# Mutating a minibinder against a YceI-like protein

A phenylalanine, flanked by a glutamate and a proline, marks the spot where a short helix gives way to a loop on the target, a YceI-like domain-containing protein. Most of the remaining site lies on β-strands. The binder is a 64-residue helical miniprotein that meets this surface mainly with its third helix.

Target sequence: MRLAPALLCLFAATAAAQTDRTWKLTKASLTYHMSHPVHEVDGTSHSALGKGVCHAGTCDFLIAVPVKTFDSGDSNRDLHMLQVTRGAEFPLVTVRVRIAEDRLQQPTLDCDLEVTFSGNTAHYAHVPFQQTVTGEDHHITGTVPATVADFKIPPPSFLMMPIKNEIPIKVDMTWR

Starting binder: SPLLYFALKFLEYVESSNSAISRRALERVRRALRASGDGDGSSDDASLRAAVEMRLDVFIEAAR

The two are predicted to dock like this:
């Protein structure tokens, strides 16, 4: 049997899908830690929203967390934190990240973060995050070395003593 | 593109002021930006446009 010229209609469906790679935050646990001379407080939110897009080798990510969703286990404390941080005026913590797409393949991600909170923006350079990939899920963990001074938040006081300036934020996220 | 520059300034305002996020205003800007970009494939504007549209999507979702 002889080949028929150009009859191969195996189109391979090579239609150029010039789609950007998109990312979505599917699960998040963000925990702030506050220290005071006589006790320590953790507040956790599971309500972060996040998306990313990669175009022409550069990726942009935005995470938004409603401030009111941080739960310390004490509703009076959480209300006070909303008041101190001006949560009615500035209801979101946002984080922007720009990173080269080829760097997203590394087990350790060094990220430059632009964090906006309480009406102020702070920058954190070279923050290390660990990445573990399971199927389509990218599990991201790390700590943001935030301080109340970075956002011009007057440190809340208890027993006439303020909390420590450092309020590190533990990050545990899944993206796909 | 003048519309892309406007959207960028709008997002800067939304982030810095964040006192009342209007979902309807965010959706109008996103709709206009999507419509204006259909015929132009210039590289740097396309990258910025993709990032701006993604940021609009996050704020629209957060405004719920």
């Amino acid at each position: 049997m002889r080949l028929a010229p150009a009859l191969l209609c195996l189109f391979a469906a090579t239609a150029a899908a010039q789609t950007d790679r998109t990312w979505k935050l599917t699960k998040a646990s963000l925990t702030y830690h506050m220290s005071h001379p006589v006790h320590e407080v953790d507040g956790t939110s599971h309500s972060a929203l996040g998306k990313g897009v990669c175009h022409a080798g550069t990726c942009d990510f935005l995470i938004a967390v409603p401030v009111k969703t941080f739960d310390s286990g004490d509703s009076n404390r959480d209300l006070h934190m909303l008041q101190v941080t001006r949560g009615a005026e500035f209801p979101l913590v946002t984080v922007r990240v720009r990173i080269a797409e080829d760097r997203l393949q590394q087990p350790t991600l060094d990220c430059d973060l632009e964090v906006t909170f309480s009406g102020n923006t702070a920058h954190y350079a070279h923050v290390p995050f660990q990445q573990t990939v399971t199927g389509e899920d990218h599990h991201i963990t790390g700590t943001v070395p935030a301080t109340v001074a970075d956002f011009k938040i007057p440190p809340p006081s208890f027993l006439m003593m303020p909390i420590k300036n450092e309020i590190p934020i533990k990050v545990d996220m899944t993206w796909r | 593109s003048p519309l892309l520059y406007f959207a960028l300034k709008f997002l800067e305002y939304v982030e810095s002021s964040n006192s009342a996020i209007s979902r309807r205003a965010l959706e109008r800007v996103r709709r206009a930006l999507r419509a204006s970009g259909d015929g132009d494939g210039s590289s740097d504007d396309a990258s910025l446009r993709a990032a701006v549209e993604m940021r609009l999507d996050v704020f629209i979702e957060a405004a719920r």

All structures, and all calls on whether binding rises, falls or holds, come from computation rather than measurement. Each round mutates the baseline, meaning the best binder so far, and is compared with it.

## Round 1: Asp44→Glu

Flagging Asp44→Glu as probably indistinguishable from the baseline in predicted binding. The mutation lengthens an acidic side chain on the binder's third helix while keeping its charge. Neither version makes steady contact with the target, and the starting design stays.

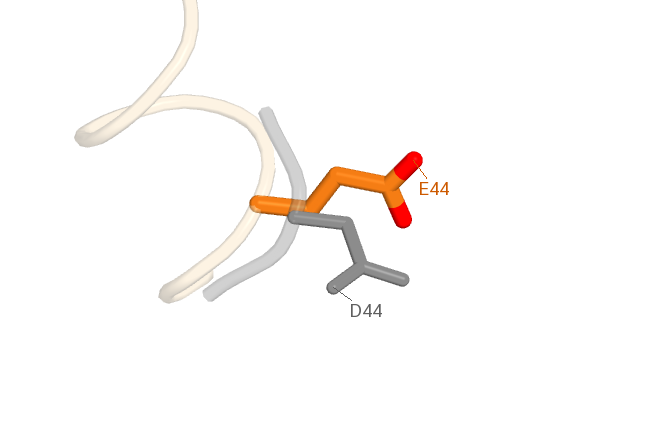
Asp44→Glu, with the old side chain gray and the new one orange; target residues, blue in these close-ups, are too distant to appear here. Only one of the repeated predictions is pictured each time, with dashes for its possible hydrogen bonds; the description keeps to bonds found in a majority of the models.

## Round 2: Asn18→Gln, Asp57→Arg, Phe59→Trp

Predicted binding under Asn18→Gln, Asp57→Arg and Phe59→Trp is severely impaired. In the baseline, the binder's Asn18 touches target Phe90, Asp57 lies against target Lys51, and Phe59 rests on target Leu62, Leu92 and Thr94. The variant cannot be placed reliably. Arginine might repel the lysine, or tryptophan might be too bulky, but this round cannot separate the causes.

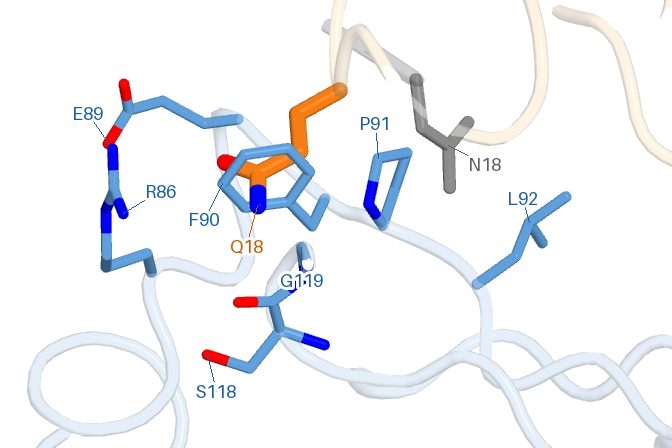
Asn18→Gln, with the variant laid onto the earlier pose, near target Glu89, Phe90, Pro91 and Leu92.

## Round 3: Asn18→Gln

The computed verdict on Asn18→Gln alone is improved binding. In this binder loop, asparagine reaches only target Phe90. Glutamine, one methylene longer, also contacts target Pro91 and Leu92 and hydrogen-bonds to the Leu92 backbone, which plausibly explains the gain. Gln18 joins the baseline, and suspicion for round 2 shifts to Arg57, Trp59 or both.

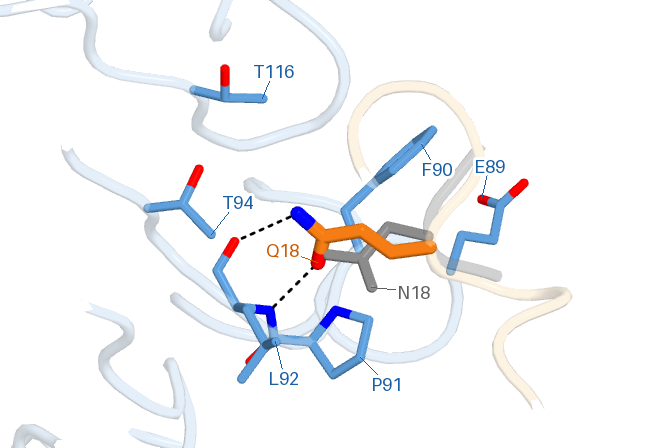
Asn18→Gln beside target Phe90, Pro91 and Leu92.

## Round 4: Ala50→Ser, Phe59→Thr

Here's what Ala50→Ser with Phe59→Thr does to this binder: it sharply lowers predicted affinity. No dependable complex emerges. Both third-helix residues had nonpolar partners on the target, Val53 for the alanine and Leu62 and Leu92 for the phenylalanine. The replacements are more polar and less favorable in a helix, and threonine covers far less surface than a ring. Either could contribute.

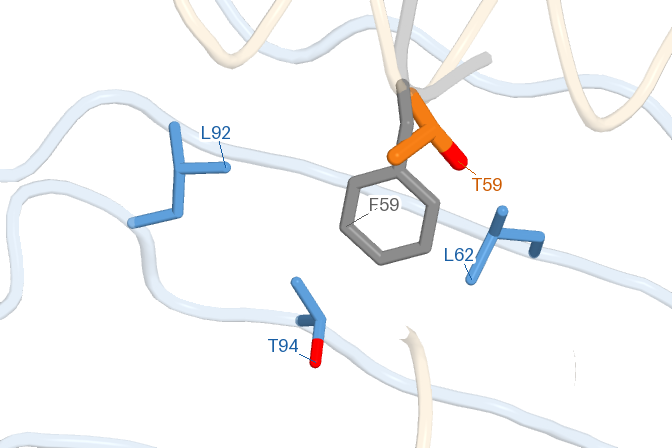
Phe59→Thr facing target Leu62, Leu92 and Thr94.

## Round 5: Ser43→Lys, Ala50→Arg

With Ser43→Lys and Ala50→Arg, modelled binding deteriorates versus the baseline. The binder's position 43 loses its faint touch on target His55. Arg50 keeps alanine's contact with target Val53, reaches His55 and forms a salt bridge with target Asp20. These additions do not explain the decline, though a long, charged side chain may sit poorly against valine.

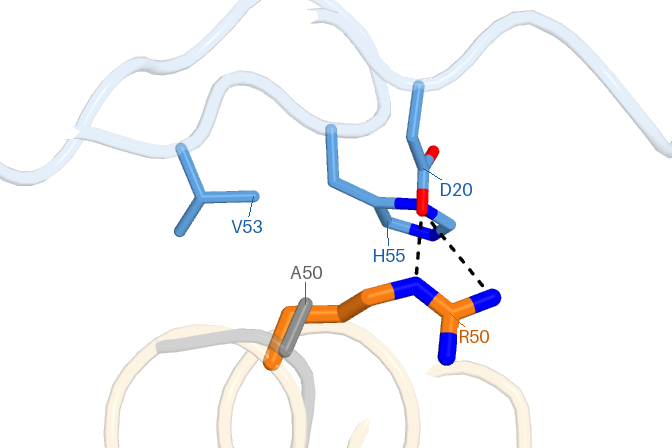
Ala50→Arg among target Asp20, Val53 and His55.

## Round 6: Glu15→Arg, Ser16→Thr, Ala46→His

Flagging Glu15→Arg, Ser16→Thr and Ala46→His as probably looser than the baseline in predicted binding. On the binder's first helix, Arg15 keeps glutamate's hydrogen bond to target Thr94 and turns a repulsion with target Glu114 into a salt bridge, but now sits near the target's positive Arg96. Positions 16 and 46 only graze the target, before and after.

Elsewhere the binder gains a salt bridge from Arg55 to target Asp60, but its Ser19, Ala51 and Phe59 lose touch with target Glu89, Asp60 and Thr94, respectively. The lost packing may outweigh the new charge pairs.

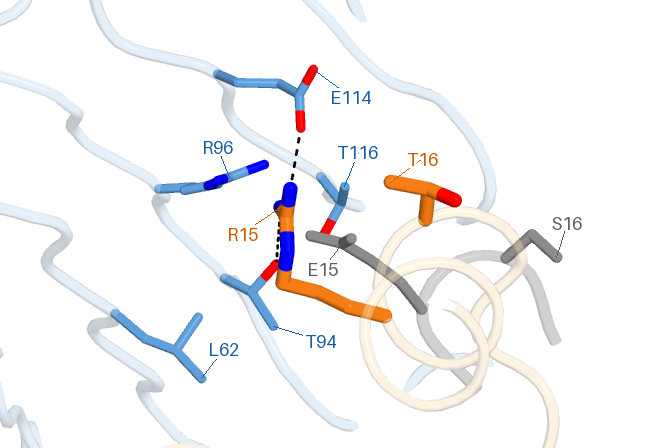
Glu15→Arg and Ser16→Thr near target Thr94, Arg96, Glu114 and Thr116.

## Round 7: Gln18→Ala, Ser47→Ile, Glu61→Ile

Modelled binding under Gln18→Ala, Ser47→Ile and Glu61→Ile is badly impaired. The binder adopts a different pose, in which none of these positions holds a steady contact. Gone are Gln18's grip on the target loop, Ser47's contact with target His55 and Glu61's with target Leu49. Removing glutamine's amide is a reasonable suspect after round 3, but the isoleucines may share the blame.

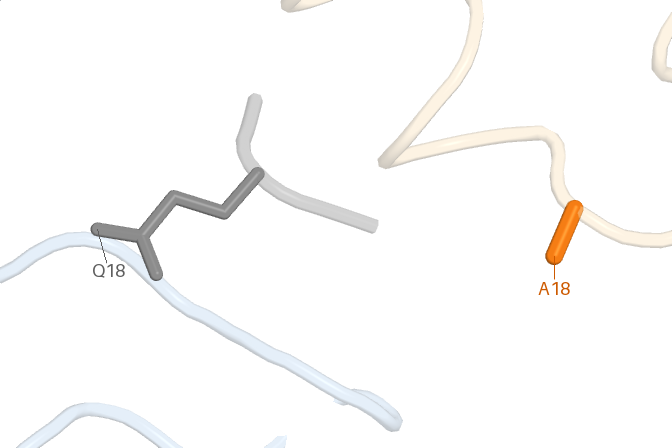
Gln18→Ala, with the old binder laid onto the new pose and no target residue near enough to draw.

## Round 8: Ala51→Tyr

The computed verdict on Ala51→Tyr is greatly reduced binding. The alanine, on the third helix, sits against target Asp60. Tyrosine keeps that contact, adds target Val53 and hydrogen-bonds to target Arg96, while the binder's Ser47 gains hydrogen bonds of its own. However, binder Ala50 leaves target Val53 and binder Met54 leaves target Asp60. The rigid ring may make its contacts by displacing its neighbors.

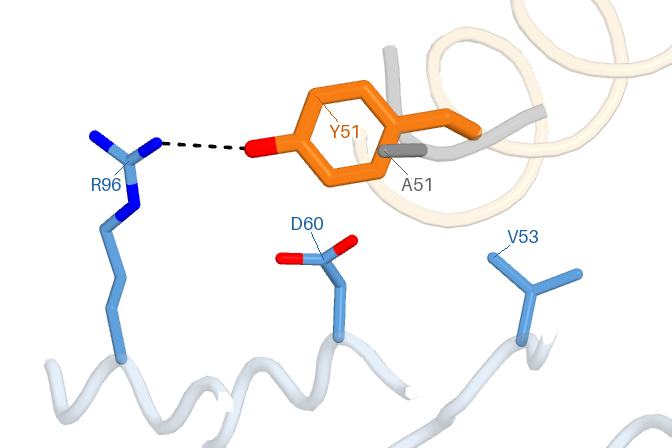
Ala51→Tyr with target Val53, Asp60 and Arg96.

## Round 9: Glu15→Ala, Ser43→Asn, Ala46→Tyr

Here's what Glu15→Ala, Ser43→Asn and Ala46→Tyr do together: they lower predicted affinity. Ala15 sheds the repulsion with target Glu114, but also gives up the hydrogen bond to target Thr94 and now only brushes Thr116. Binder positions 43 and 46 both skimmed target His55; Asn43 still does, while Tyr46 finds no steady partner. Thinner contact at position 15 is a possible cause, though it is not isolated.

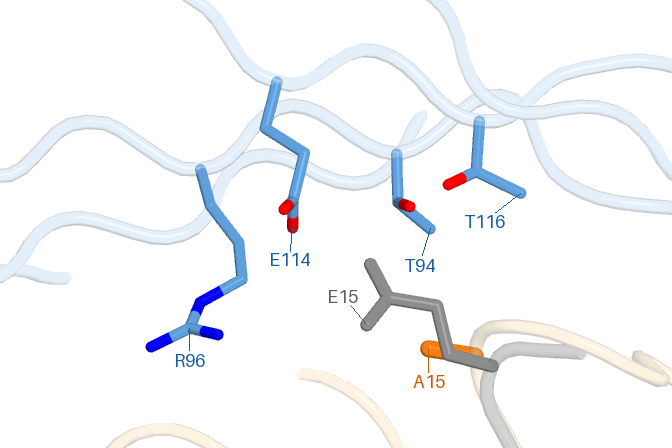
Glu15→Ala near target Thr94, Arg96, Glu114 and Thr116.

## Round 10: Met54→Gln

With Met54→Gln, expected binding falls far below the baseline. The methionine extends from the third helix across neighboring target strands, touching Lys51, Gly52, Val53, Asp60, Phe61 and Leu62. With glutamine, no convincing binding mode is found. The side chains are similar in length, so the likely problem is polarity: burying an amide costs hydrogen bonds to water that this patch may not replace.

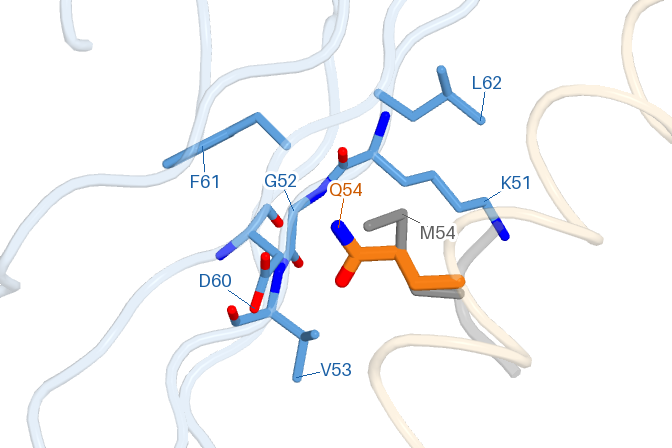
Met54→Gln, with the variant laid onto the earlier pose, over target Lys51 to Val53 and Asp60 to Leu62.

## Round 11: Glu27→Ile, Ser47→Arg

Flagging Glu27→Ile with Ser47→Arg as probably tighter than the baseline in predicted binding. Position 27, on the binder's second helix, has no steady target contact in either form. Arg47 keeps serine's contact with target His55 and extends to Thr58, despite approaching the target's like-charged Arg98. Its reach may help, but an indirect effect of Ile27 cannot be excluded. Both enter the baseline.

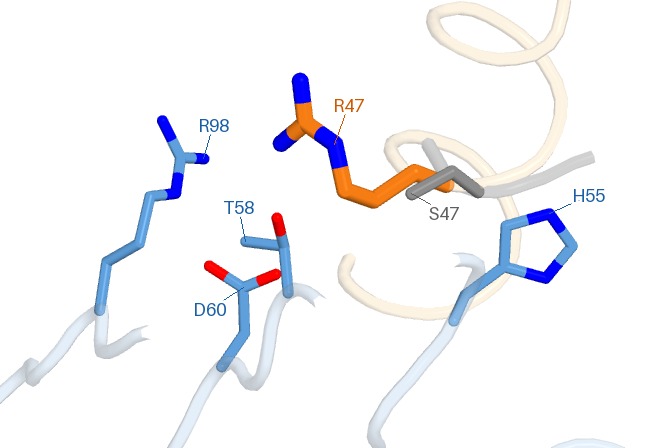
Ser47→Arg beside target His55, Thr58, Asp60 and Arg98.

## Round 12: Glu15→Thr

Predicted binding under Glu15→Thr is preserved. In the current baseline, the binder's glutamate is notable only for lying near the target's like-charged Glu114. Neutral threonine removes that pairing and rests against target Thr116. The tidier chemistry brings no clear benefit, so the mutation is not kept.

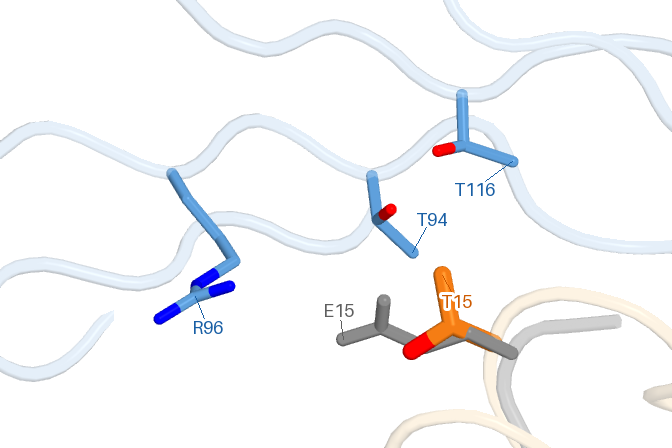
Glu15→Thr near target Thr94, Arg96 and Thr116.

## Round 13: Ala51→Arg

The computed verdict on Ala51→Arg is reduced binding. Like alanine, arginine contacts target Asp60, but it forms no salt bridge there and brings its charge near target Arg98. Binder Arg47 also loses target Thr58. With the binder's Arg47 and Arg55 already facing target arginines, another positive charge may be too much.

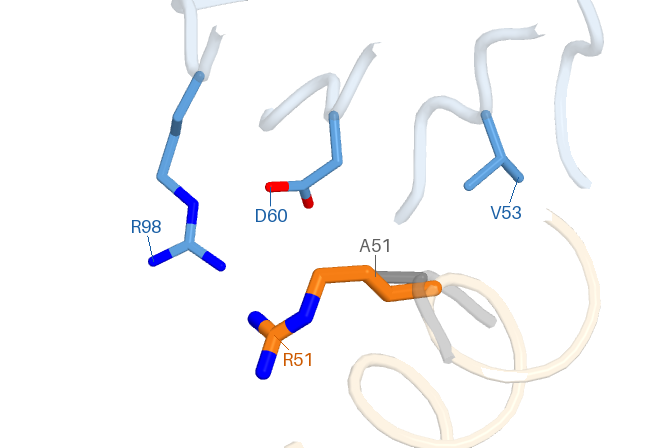
Ala51→Arg with target Val53, Asp60 and Arg98.

## Round 14: Arg55→Glu

Here's what Arg55→Glu does to this binder: it leaves predicted affinity about unchanged. Both side chains reach from the third helix to target Leu62, and glutamate converts a repulsion with target Arg96 into a salt bridge. The contacts do not explain why this yields no gain, although salt bridges often barely repay the cost of shedding water. The baseline stands.

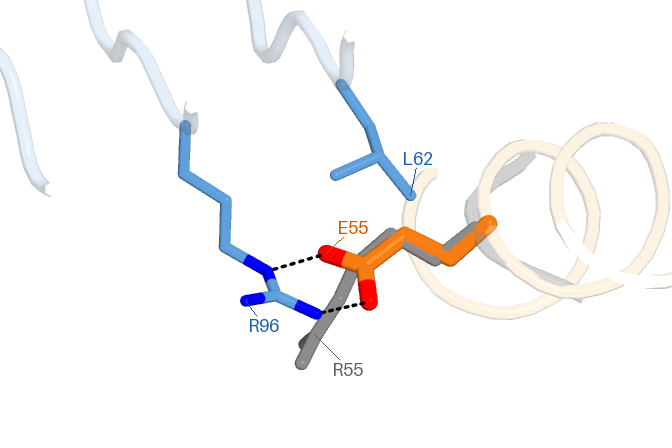
Arg55→Glu next to target Leu62 and Arg96.

## Round 15: Met54→Val, Arg55→Asp

With Met54→Val and Arg55→Asp, modelled binding slips below the baseline. Asp55 touches target Leu62 and pairs with target Arg96, much as glutamate does in round 14. Val54 holds on to target Lys51, Gly52 and Val53 but no longer reaches Asp60, Phe61 or Leu62. Valine is the likelier cause, though not tested alone: it is hydrophobic but apparently too short to span the strands.

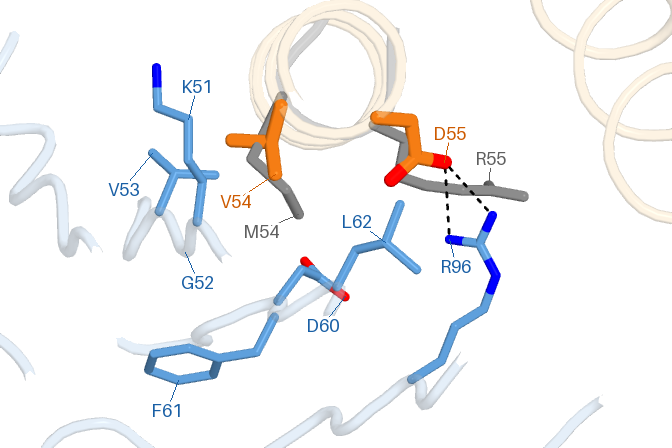
Met54→Val and Arg55→Asp facing target Lys51 to Val53, Asp60 to Leu62, and Arg96.

## Round 16: Ala51→Arg, Asp57→Glu, Ala63→Tyr

Flagging Ala51→Arg, Asp57→Glu and Ala63→Tyr as probably much looser than the baseline in predicted binding. Arg51 again approaches target Arg98, and Glu57 keeps aspartate's contact with target Lys51. Near the binder's C-terminus, where alanine had no steady partner, Tyr63 settles on target Pro91 and Leu92. Meanwhile binder Gln18 loses both Pro91 and its hydrogen bond to the Leu92 backbone. Tyrosine may be crowding it out, adding to the cost of Arg51.

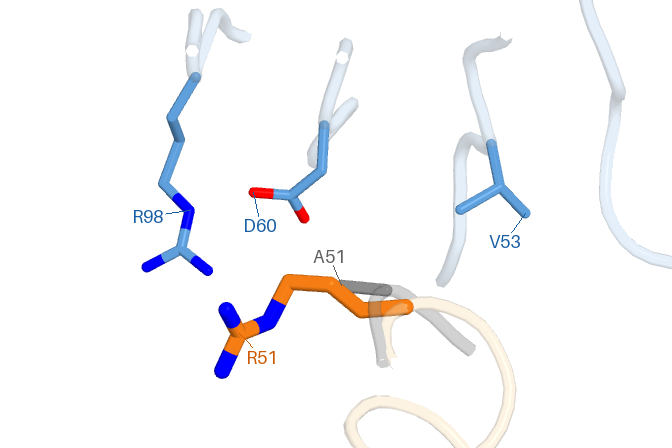
Ala51→Arg near target Val53, Asp60 and Arg98.

## Round 17: Glu15→Thr, Ala51→Arg, Arg55→Glu

Predicted binding under Glu15→Thr, Ala51→Arg and Arg55→Glu is improved. Thr15 removes the repulsion with target Glu114, touches Thr116 and now hydrogen-bonds to target Arg96. Glu55 forms a salt bridge with that same arginine, replacing another repulsion. Arg51 stays against target Asp60, though near the target's Arg96 and Arg98.

Singly, these mutations are neutral or harmful on this same baseline, so the gain belongs to the combination. Glu55, one helical turn from Arg51, may offset its charge while helping Thr15 hold target Arg96 in place. All three are carried forward.

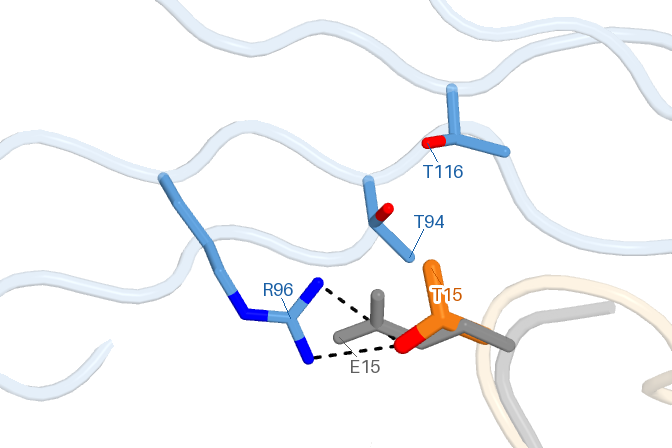
Glu15→Thr beside target Thr94, Arg96 and Thr116.

## Round 18: Gly39→Ala, Ala46→Lys

The computed verdict on Gly39→Ala with Ala46→Lys is essentially unchanged binding. Position 39, in a binder loop, has no steady target contact either way. Lys46 leans on target His55, which alanine only skims, but this peripheral contact appears to add little. Neither mutation is kept.

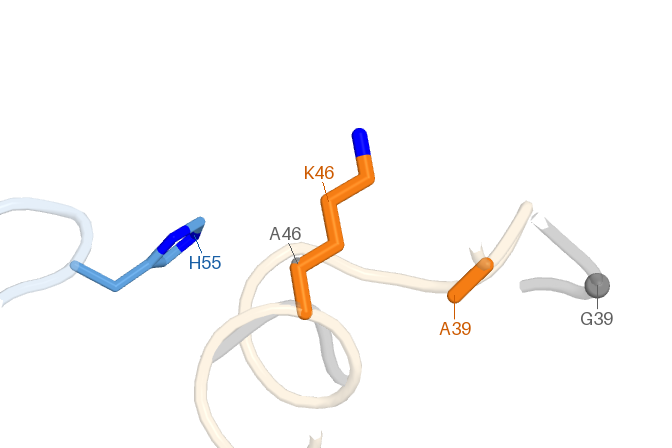
Ala46→Lys and Gly39→Ala, with target His55.

## What this target wants from a binder

The best design comes from round 17 and carries Glu15→Thr, Asn18→Gln, Glu27→Ile, Ser47→Arg, Ala51→Arg and Arg55→Glu. It is predicted to bind far better than the start, with a confidently modelled interface.

Final binder: SPLLYFALKFLEYVTSSQSAISRRALIRVRRALRASGDGDGSSDDARLRARVEMELDVFIEAAR

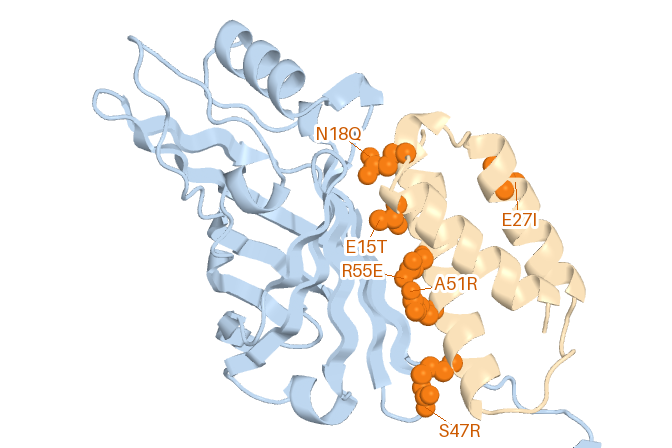
The final complex, with the target pale blue, the binder pale orange and the side chains that differ from the start as orange spheres.

The predictions favor a hydrophobic center on the third helix. Position 54 needs a long, flexible, nonpolar side chain such as methionine to span the target strands. Binder Ala50 covers target Val53, while binder Val58, Phe59 and Ala62 cover the patch around target Leu62 and Leu92. Phe59 and Ala50 look worth keeping, though they are only mutated in combinations, and Val58 and Ala62 are untested.

Around that center, the predictions favor well-placed polar groups: binder Gln18 reaching the backbone of target Leu92, binder Thr15 and Glu55 converging on target Arg96, and an acid at position 57 beside target Lys51. Arginine at 47, reaching target His55 and Thr58, is favored together with Ile27. Arginine at 51 is favored only alongside Thr15 and Glu55.

The predictions argue against a polar or short side chain at 54, tyrosine at 51, uncompensated positive charge near target Arg96 and Arg98, and probably bulk at 63 that crowds Gln18. A new salt bridge or hydrogen bond is not enough by itself here, and the models favor additions that leave the central packing intact.